Client: My target is a ferredoxin from Pseudomonadota: MYVILTTKPDEFHTVMEDGVTSVESYDYIFYGRKRANFTIAQIDGAERITIVEDTPPNIVNKVPSKLFESFGTLEEARAELDTLTHYGSMDIELRLV

The starting nanobody is: EVQLVESGGGLVQPGGSLRLSCAASGFTFSDYWMSWVRQAPGKGLEWVAVINPDGSDIDYVDSVKGRFTISRDNAKKSLYLQMNSLRAEDTAVYYCARHDRREFVLYPYGFVRGQGTLVTVSS

The two are predicted to dock like this:
Amino acid sequence: MYVILTTKPDEFHTVMEDGVTSVESYDYIFYGRKRANFTIAQIDGAERITIVEDTPPNIVNKVPSKLFESFGTLEEARAELDTLTHYGSMDIELRLV
Amino acid sequence: EVQLVESGGGLVQPGGSLRLSCAASGFTFSDYWMSWVRQAPGKGLEWVAVINPDGSDIDYVDSVKGRFTISRDNAKKSLYLQMNSLRAEDTAVYYCARHDRREFVLYPYGFVRGQGTLVTVSS
Repeated sequence: MYVILTTKPDEFHTVMEDGVTSVESYDYIFYGRKRANFTIAQIDGAERITIVEDTPPNIVNKVPSKLFESFGTLEEARAELDTLTHYGSMDIELRLV
Repeated sequence: EVQLVESGGGLVQPGGSLRLSCAASGFTFSDYWMSWVRQAPGKGLEWVAVINPDGSDIDYVDSVKGRFTISRDNAKKSLYLQMNSLRAEDTAVYYCARHDRREFVLYPYGFVRGQGTLVTVSS
């Protein structure tokens, strides 16, 4: 199963630990500025997702993985990411990295 | 407009108890997973607890298990955190947060954070 994981520069990042495998990553460009990175990851048995706060002391949060919407296929995850990041006429780009 | 208003914080001695409340408006409260998140002075956000729409699925960060109880009253559109056996390390501003599984991509600790309520645990 696939999930969409987020890193926001200077706020937090998601760590790919055992049971979480990065498949595709995208930079989210909003009006010419990178605002986030979205990674489509495959979950295989991970019960928690690790999120690290980027402000010292860098608190580590282990958030239950069941809170993340999961997708049966990579194509479904790609479609959802596109839907979540496009707002009408806004200047938005998902840039594969 | 979605609003979340936290209350019930205050100054309490170690070993004491407090009950936090969160009043929700502007959305169908009974449809959403809800969380408590805290921020100690000068630190980042720490996820504390989560409860599903009907209250049947609850989880806690390990440091508060057995001391804190999350609950909700959907008729009153309210979320609660009963905090017992408080310790100095529990000192923080406490926020309630709404989860939308589709919006979790953008807000891993939950969406829409109010002003918070300050809990100070000190002798």

How does it sit, numbering each chain sequentially?

Consultant: All structures and binding effects here are predictions; none of these nanobodies has been made or assayed. The binder's CDR3 lies across a largely hydrophobic surface including target I4, F12, F38, I51 and V63. CDR1 and CDR2 meet target P64, K66 and L67, while framework L45 and W47 form backbone hydrogen bonds with target N61.

Client: What does W33I+R101M+Y109N do to the binder?

Consultant: W33 rests on target K66 and L67, R101 contacts F68 and E69, and Y109 meets I51, E53, N61 and V63. Predicted binding is greatly reduced. No reliable pose emerges, and the mutations' effects cannot be separated.

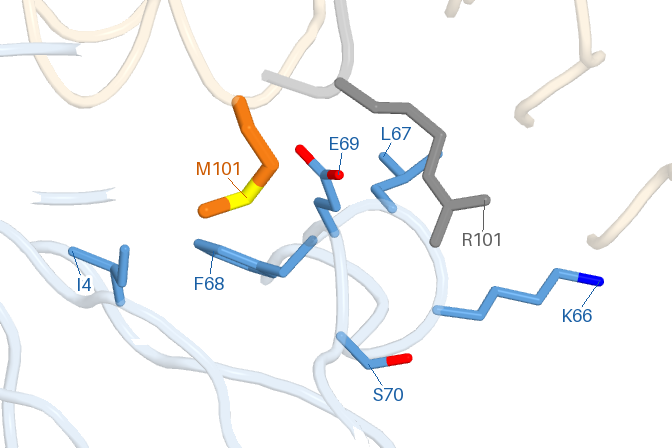
R101M is shown near target K66, L67, F68 and E69, with the old side chain gray, the new one orange and target residues blue. Throughout, dashed lines are the polar contacts of just the one model drawn; the description keeps to bonds found in a majority of the models.

Client: And W33V alone?

Consultant: This removes the tryptophan covering target K66 and L67, and is predicted to be strongly deleterious. The placement becomes uncertain; a short, branched valine probably cannot reach that surface.

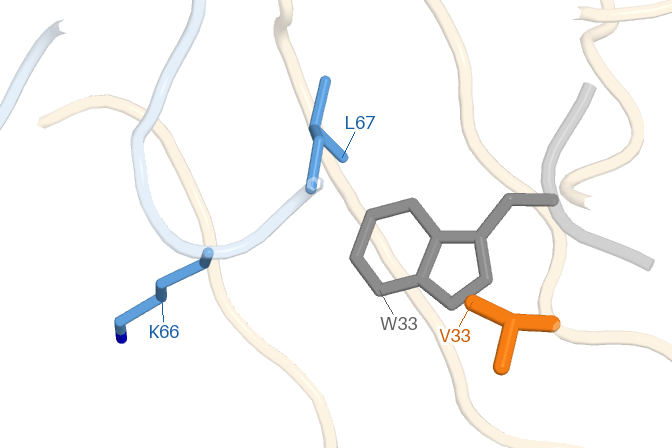
W33V is shown beside target K66 and L67.

Client: What about F104G+G110S+F111M?

Consultant: F104 touches target V63, L67 and F68, while G110 and F111 have no lasting contacts. The variant scores below the parent sequence. Without a dependable structure, lost packing and altered loop shape both remain possible causes.

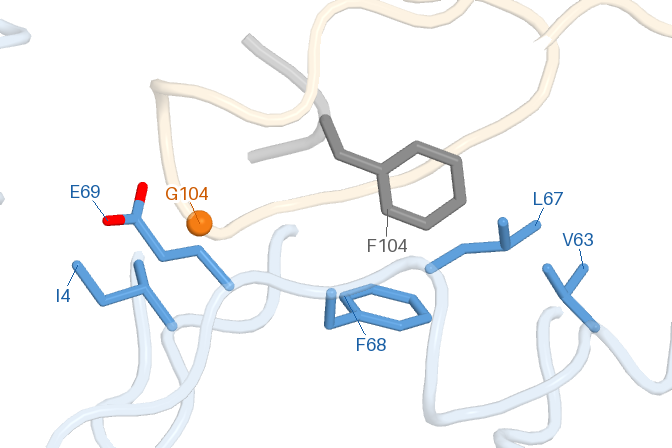
F104G is overlaid on the parent pose near target V63, L67 and F68.

Client: How does V105G fare?

Consultant: V105 nestles against target I4, F38 and L84, with a backbone hydrogen bond to T6. Predicted binding is essentially unchanged. Glycine only grazes target I4 and F68, and binder R101 and Y109 lose some packing. New hydrogen bonds may compensate, linking binder Y60 to target R48 and binder R101 to target K66.

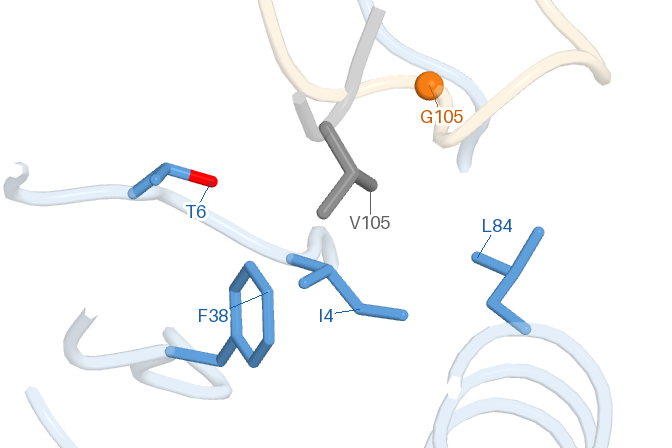
V105G is shown among target I4, T6, F38 and L84.

Client: And Y107F?

Consultant: Y107 just brushes target K8. Removing its hydroxyl is predicted to be beneficial, so this becomes the parent sequence. F107 has no persistent target contact, leaving the gain unexplained.

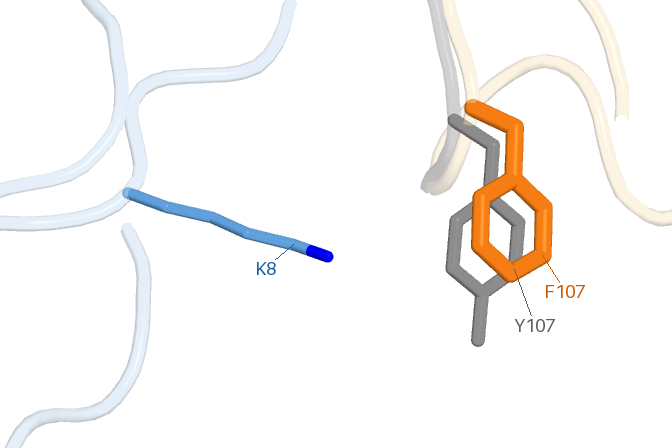
Y107F is shown near target K8.

Client: What happens with D59F+F104L+V105T?

Consultant: D59 forms a salt bridge with target R48 and touches P64, F104 lies on target L67 and F68, and V105 occupies the target's I4, F38 and L84 patch. The combination is predicted to weaken binding sharply. No pose is trustworthy, though threonine's hydroxyl may suit that nonpolar patch poorly.

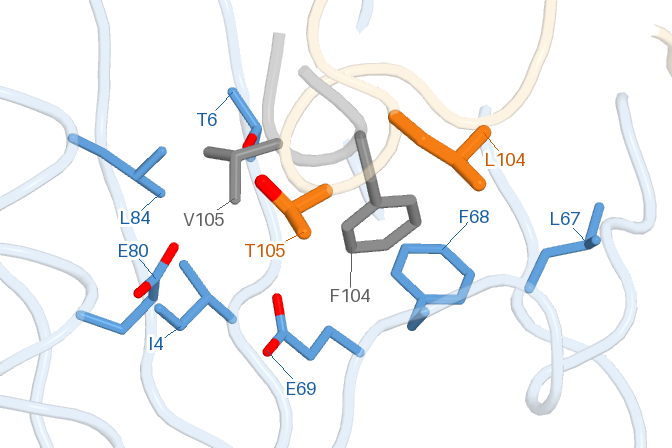
V105T and F104L appear with target I4, T6, L67, F68 and L84.

Client: And R101P+F104R+Y109D?

Consultant: R101 leans on target E69, F104 on L67 and F68, and Y109 hydrogen-bonds to E53 and N61. This scores far below the parent sequence, with no settled placement. Proline could distort the loop, and aspartate could repel target E53.

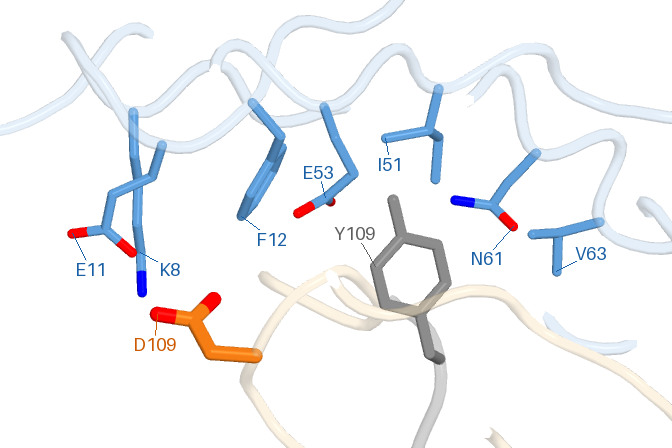
Y109D is overlaid on the parent pose near target I51, E53, N61 and V63.

Client: What about V105M+L106Q+Y109N?

Consultant: V105 sits in its hydrophobic patch, L106 has a backbone hydrogen bond to target K8, and Y109 spans target I51, E53, N61 and V63. Predicted binding is reduced. M105 and Q106 merely skim the target, N109 holds no steady contact, and the framework loses contacts with target E53 and I59 while gaining one with V63. Asparagine seems too short to replace tyrosine.

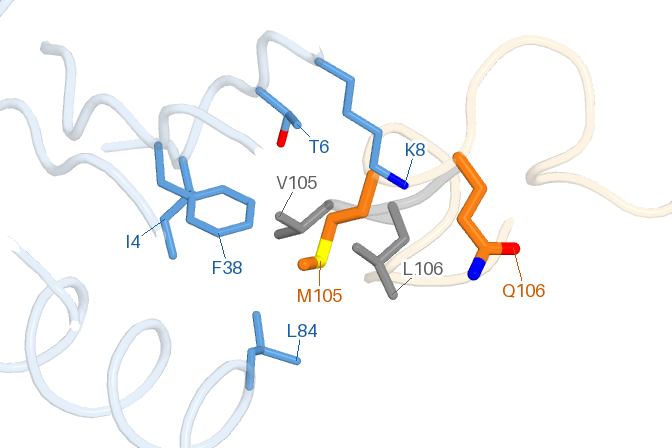
V105M and L106Q appear with target T6, K8, F38 and L84.

Client: How about V50Y?

Consultant: V50 touches target L67. The mutation is predicted to be neutral and is not kept. Tyrosine also reaches target P64, but binder D59 loses that contact, suggesting an even trade.

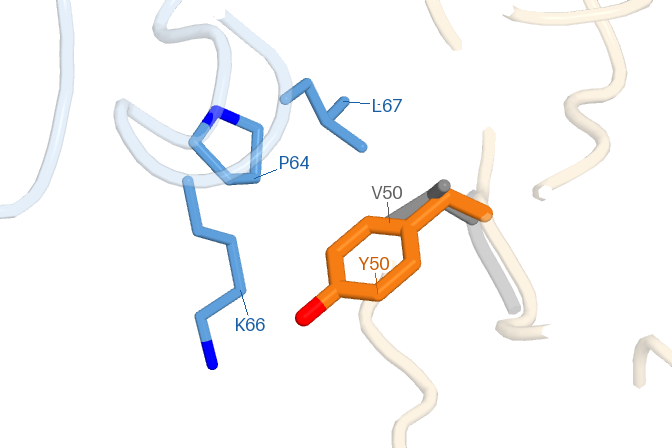
V50Y is shown beside target P64, K66 and L67.

Client: And Y109K?

Consultant: Y109 lies against target I51 and V63 while hydrogen-bonding to E53 and N61. Lysine is predicted to diminish binding greatly, and the pose is unresolved. Although it could pair with target E53, charge apparently cannot replace a broad ring tipped with a hydroxyl.

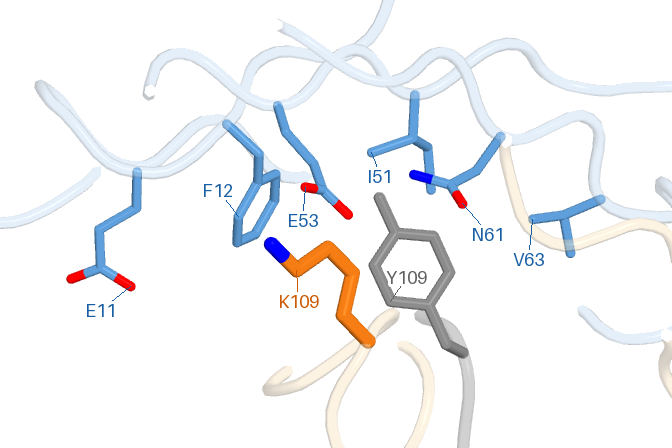
Y109K is shown among target I51, E53, N61 and V63.

Client: What does W33R do?

Consultant: W33 still covers target K66 and L67. The variant scores level with the parent sequence, which stays. Arginine retains the target L67 contact, and binder F104 picks up target E69. Arginine's long chain plausibly supplies reach that valine lacks.

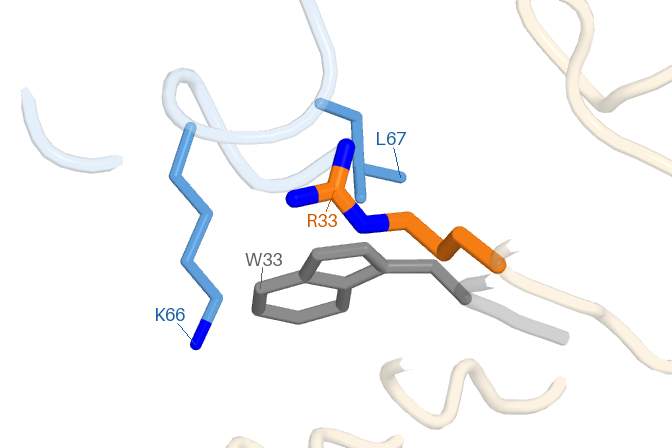
W33R is shown beside target K66 and L67.

Client: And D59L+F104S+V105L?

Consultant: D59 contacts target R48 and P64, F104 meets L67 and F68, and V105 meets I4, F38 and L84. This is predicted to boost binding greatly and becomes the parent sequence, retaining Y107F.

L59 keeps target P64 but gives up the salt bridge, and S104 has no stable contact. L105 keeps valine's partners, including the backbone bond to target T6. Binder R102 and P108 gain packing against target L84 and F68 respectively, while binder L106 loses its bond to target K8. Leucine may fill the patch better, and serine may let the loop settle, but no single mutation can take the credit.

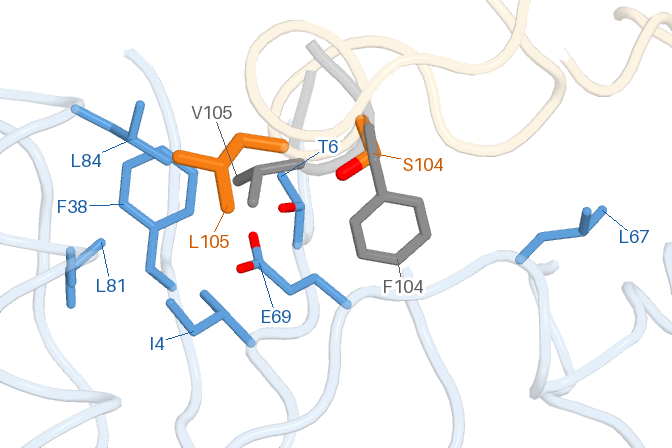
V105L and F104S appear with target I4, F38, L67 and L84.

Client: What about D57E+H99D+R101K?

Consultant: D57 and R101 form salt bridges with target K66 and E69 respectively, and H99 touches target L67. The variant is predicted to be highly deleterious and has no clear docking position. Swaps that preserve charge may still spoil salt-bridge geometry, and D99 would put a charge beside a leucine.

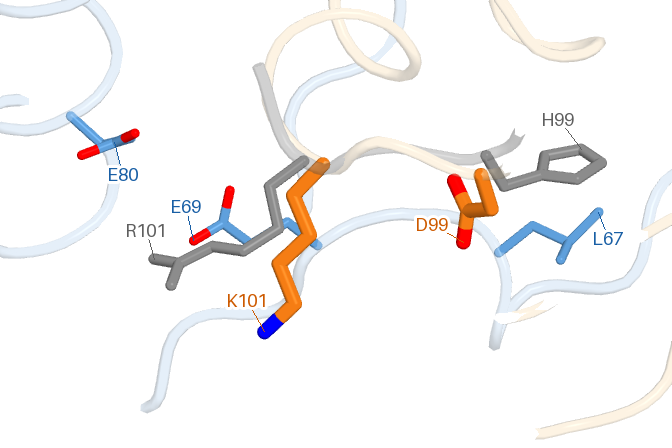
R101K and H99D appear with target L67, E69 and E80.

Client: And D57P alone?

Consultant: D57's partner is target K66. Predicted binding is severely reduced, with no reliable pose. Losing the charge pair could be responsible, as could proline's constraint on the CDR2 backbone.

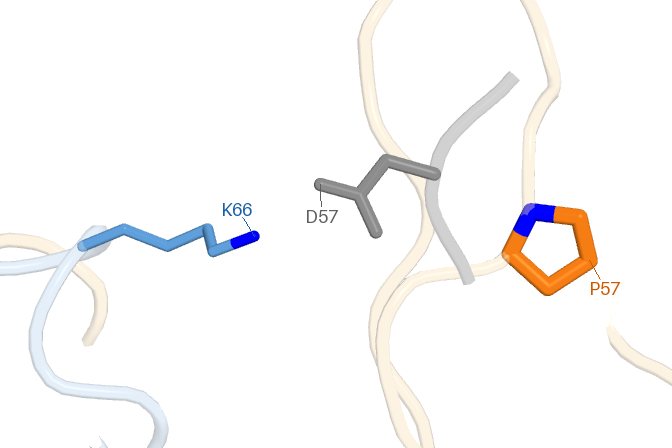
D57P is overlaid on the parent pose beside target K66.

Client: How does V50P+R101Y+L105M fare?

Consultant: V50 touches target L67, R101 pairs with E69, and L105 fills the hydrophobic patch. It scores far below the parent sequence. The arrangement is uncertain, but proline may disturb the binder's strand, and tyrosine cannot keep the salt bridge.

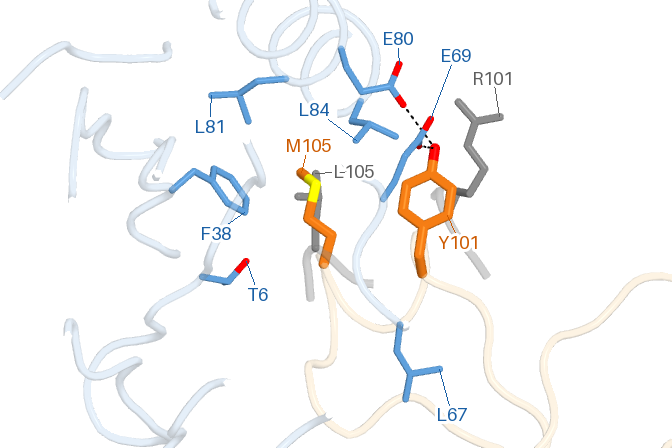
L105M and R101Y appear with target T6, F38, E69 and L84.

Client: And R101K+R102K+Y109S?

Consultant: The arginines contact target E69 and L84, while Y109 bonds to target E53 and N61. These mutations are predicted to weaken binding markedly, leaving no convincing pose. Losing the tyrosine is a likely contributor, given Y109K, though the lysines may matter too.

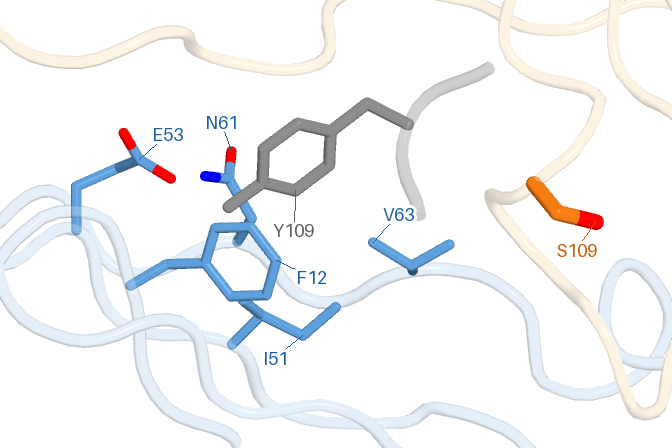
Y109S is overlaid on the parent pose near target I51, E53, N61 and V63.

Client: What about L59D+L105V+Y109T?

Consultant: L59 rests on target P64, L105 on I4, F38 and L84, and Y109 on I51, E53, N61 and V63. Predicted binding is greatly reduced, and the placement is unclear. Two mutations restore starting residues, so undoing earlier gains may compound the loss of the ring.

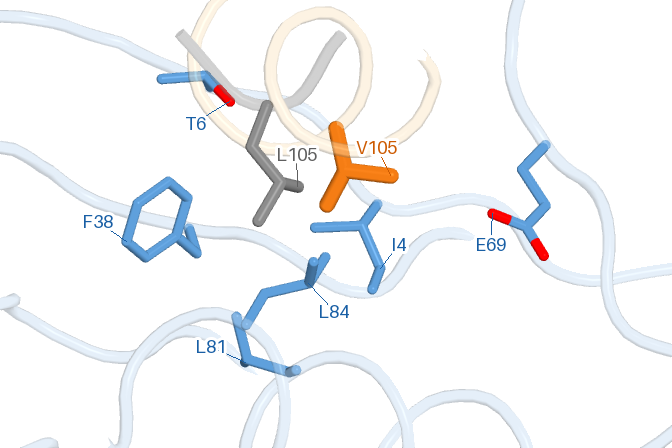
L105V is shown among target I4, T6, F38 and L84.

Client: Which design comes out best overall?

Consultant: D59L+F104S+V105L+Y107F, whose predicted binding is greatly improved over the start: EVQLVESGGGLVQPGGSLRLSCAASGFTFSDYWMSWVRQAPGKGLEWVAVINPDGSDILYVDSVKGRFTISRDNAKKSLYLQMNSLRAEDTAVYYCARHDRRESLLFPYGFVRGQGTLVTVSS

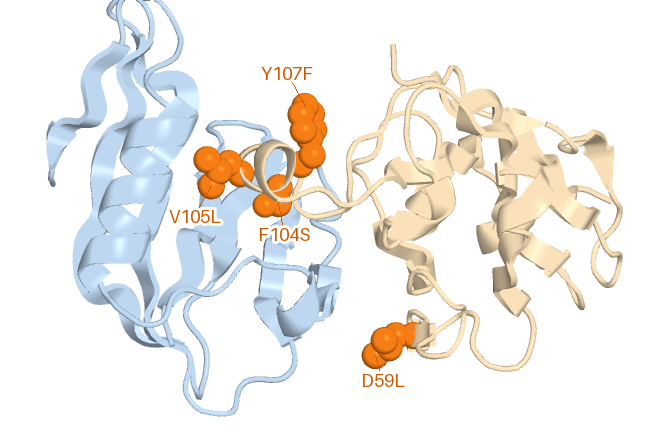
The final complex shows the target in pale blue and the binder in pale orange, with mutated side chains as orange spheres.

Client: What does this target want from a binder?

Consultant: The predictions favor tyrosine at binder position 109, combining packing with hydrogen bonds to target E53 and N61; every variant replacing it scores lower. They favor keeping binder D57 and R101 opposite target K66 and E69, although R101 is never changed alone. Binder position 33 suits a long side chain, tryptophan or arginine, against target L67.

Leucine at 105 on the target's I4, F38 and L84 patch is favored together with binder L59 and S104, and phenylalanine is preferred at 107. The framework contacts persist in the best design, but those residues are never varied. The predictions argue against short, branched residues at 33, proline at 57, and small or charged replacements at 109.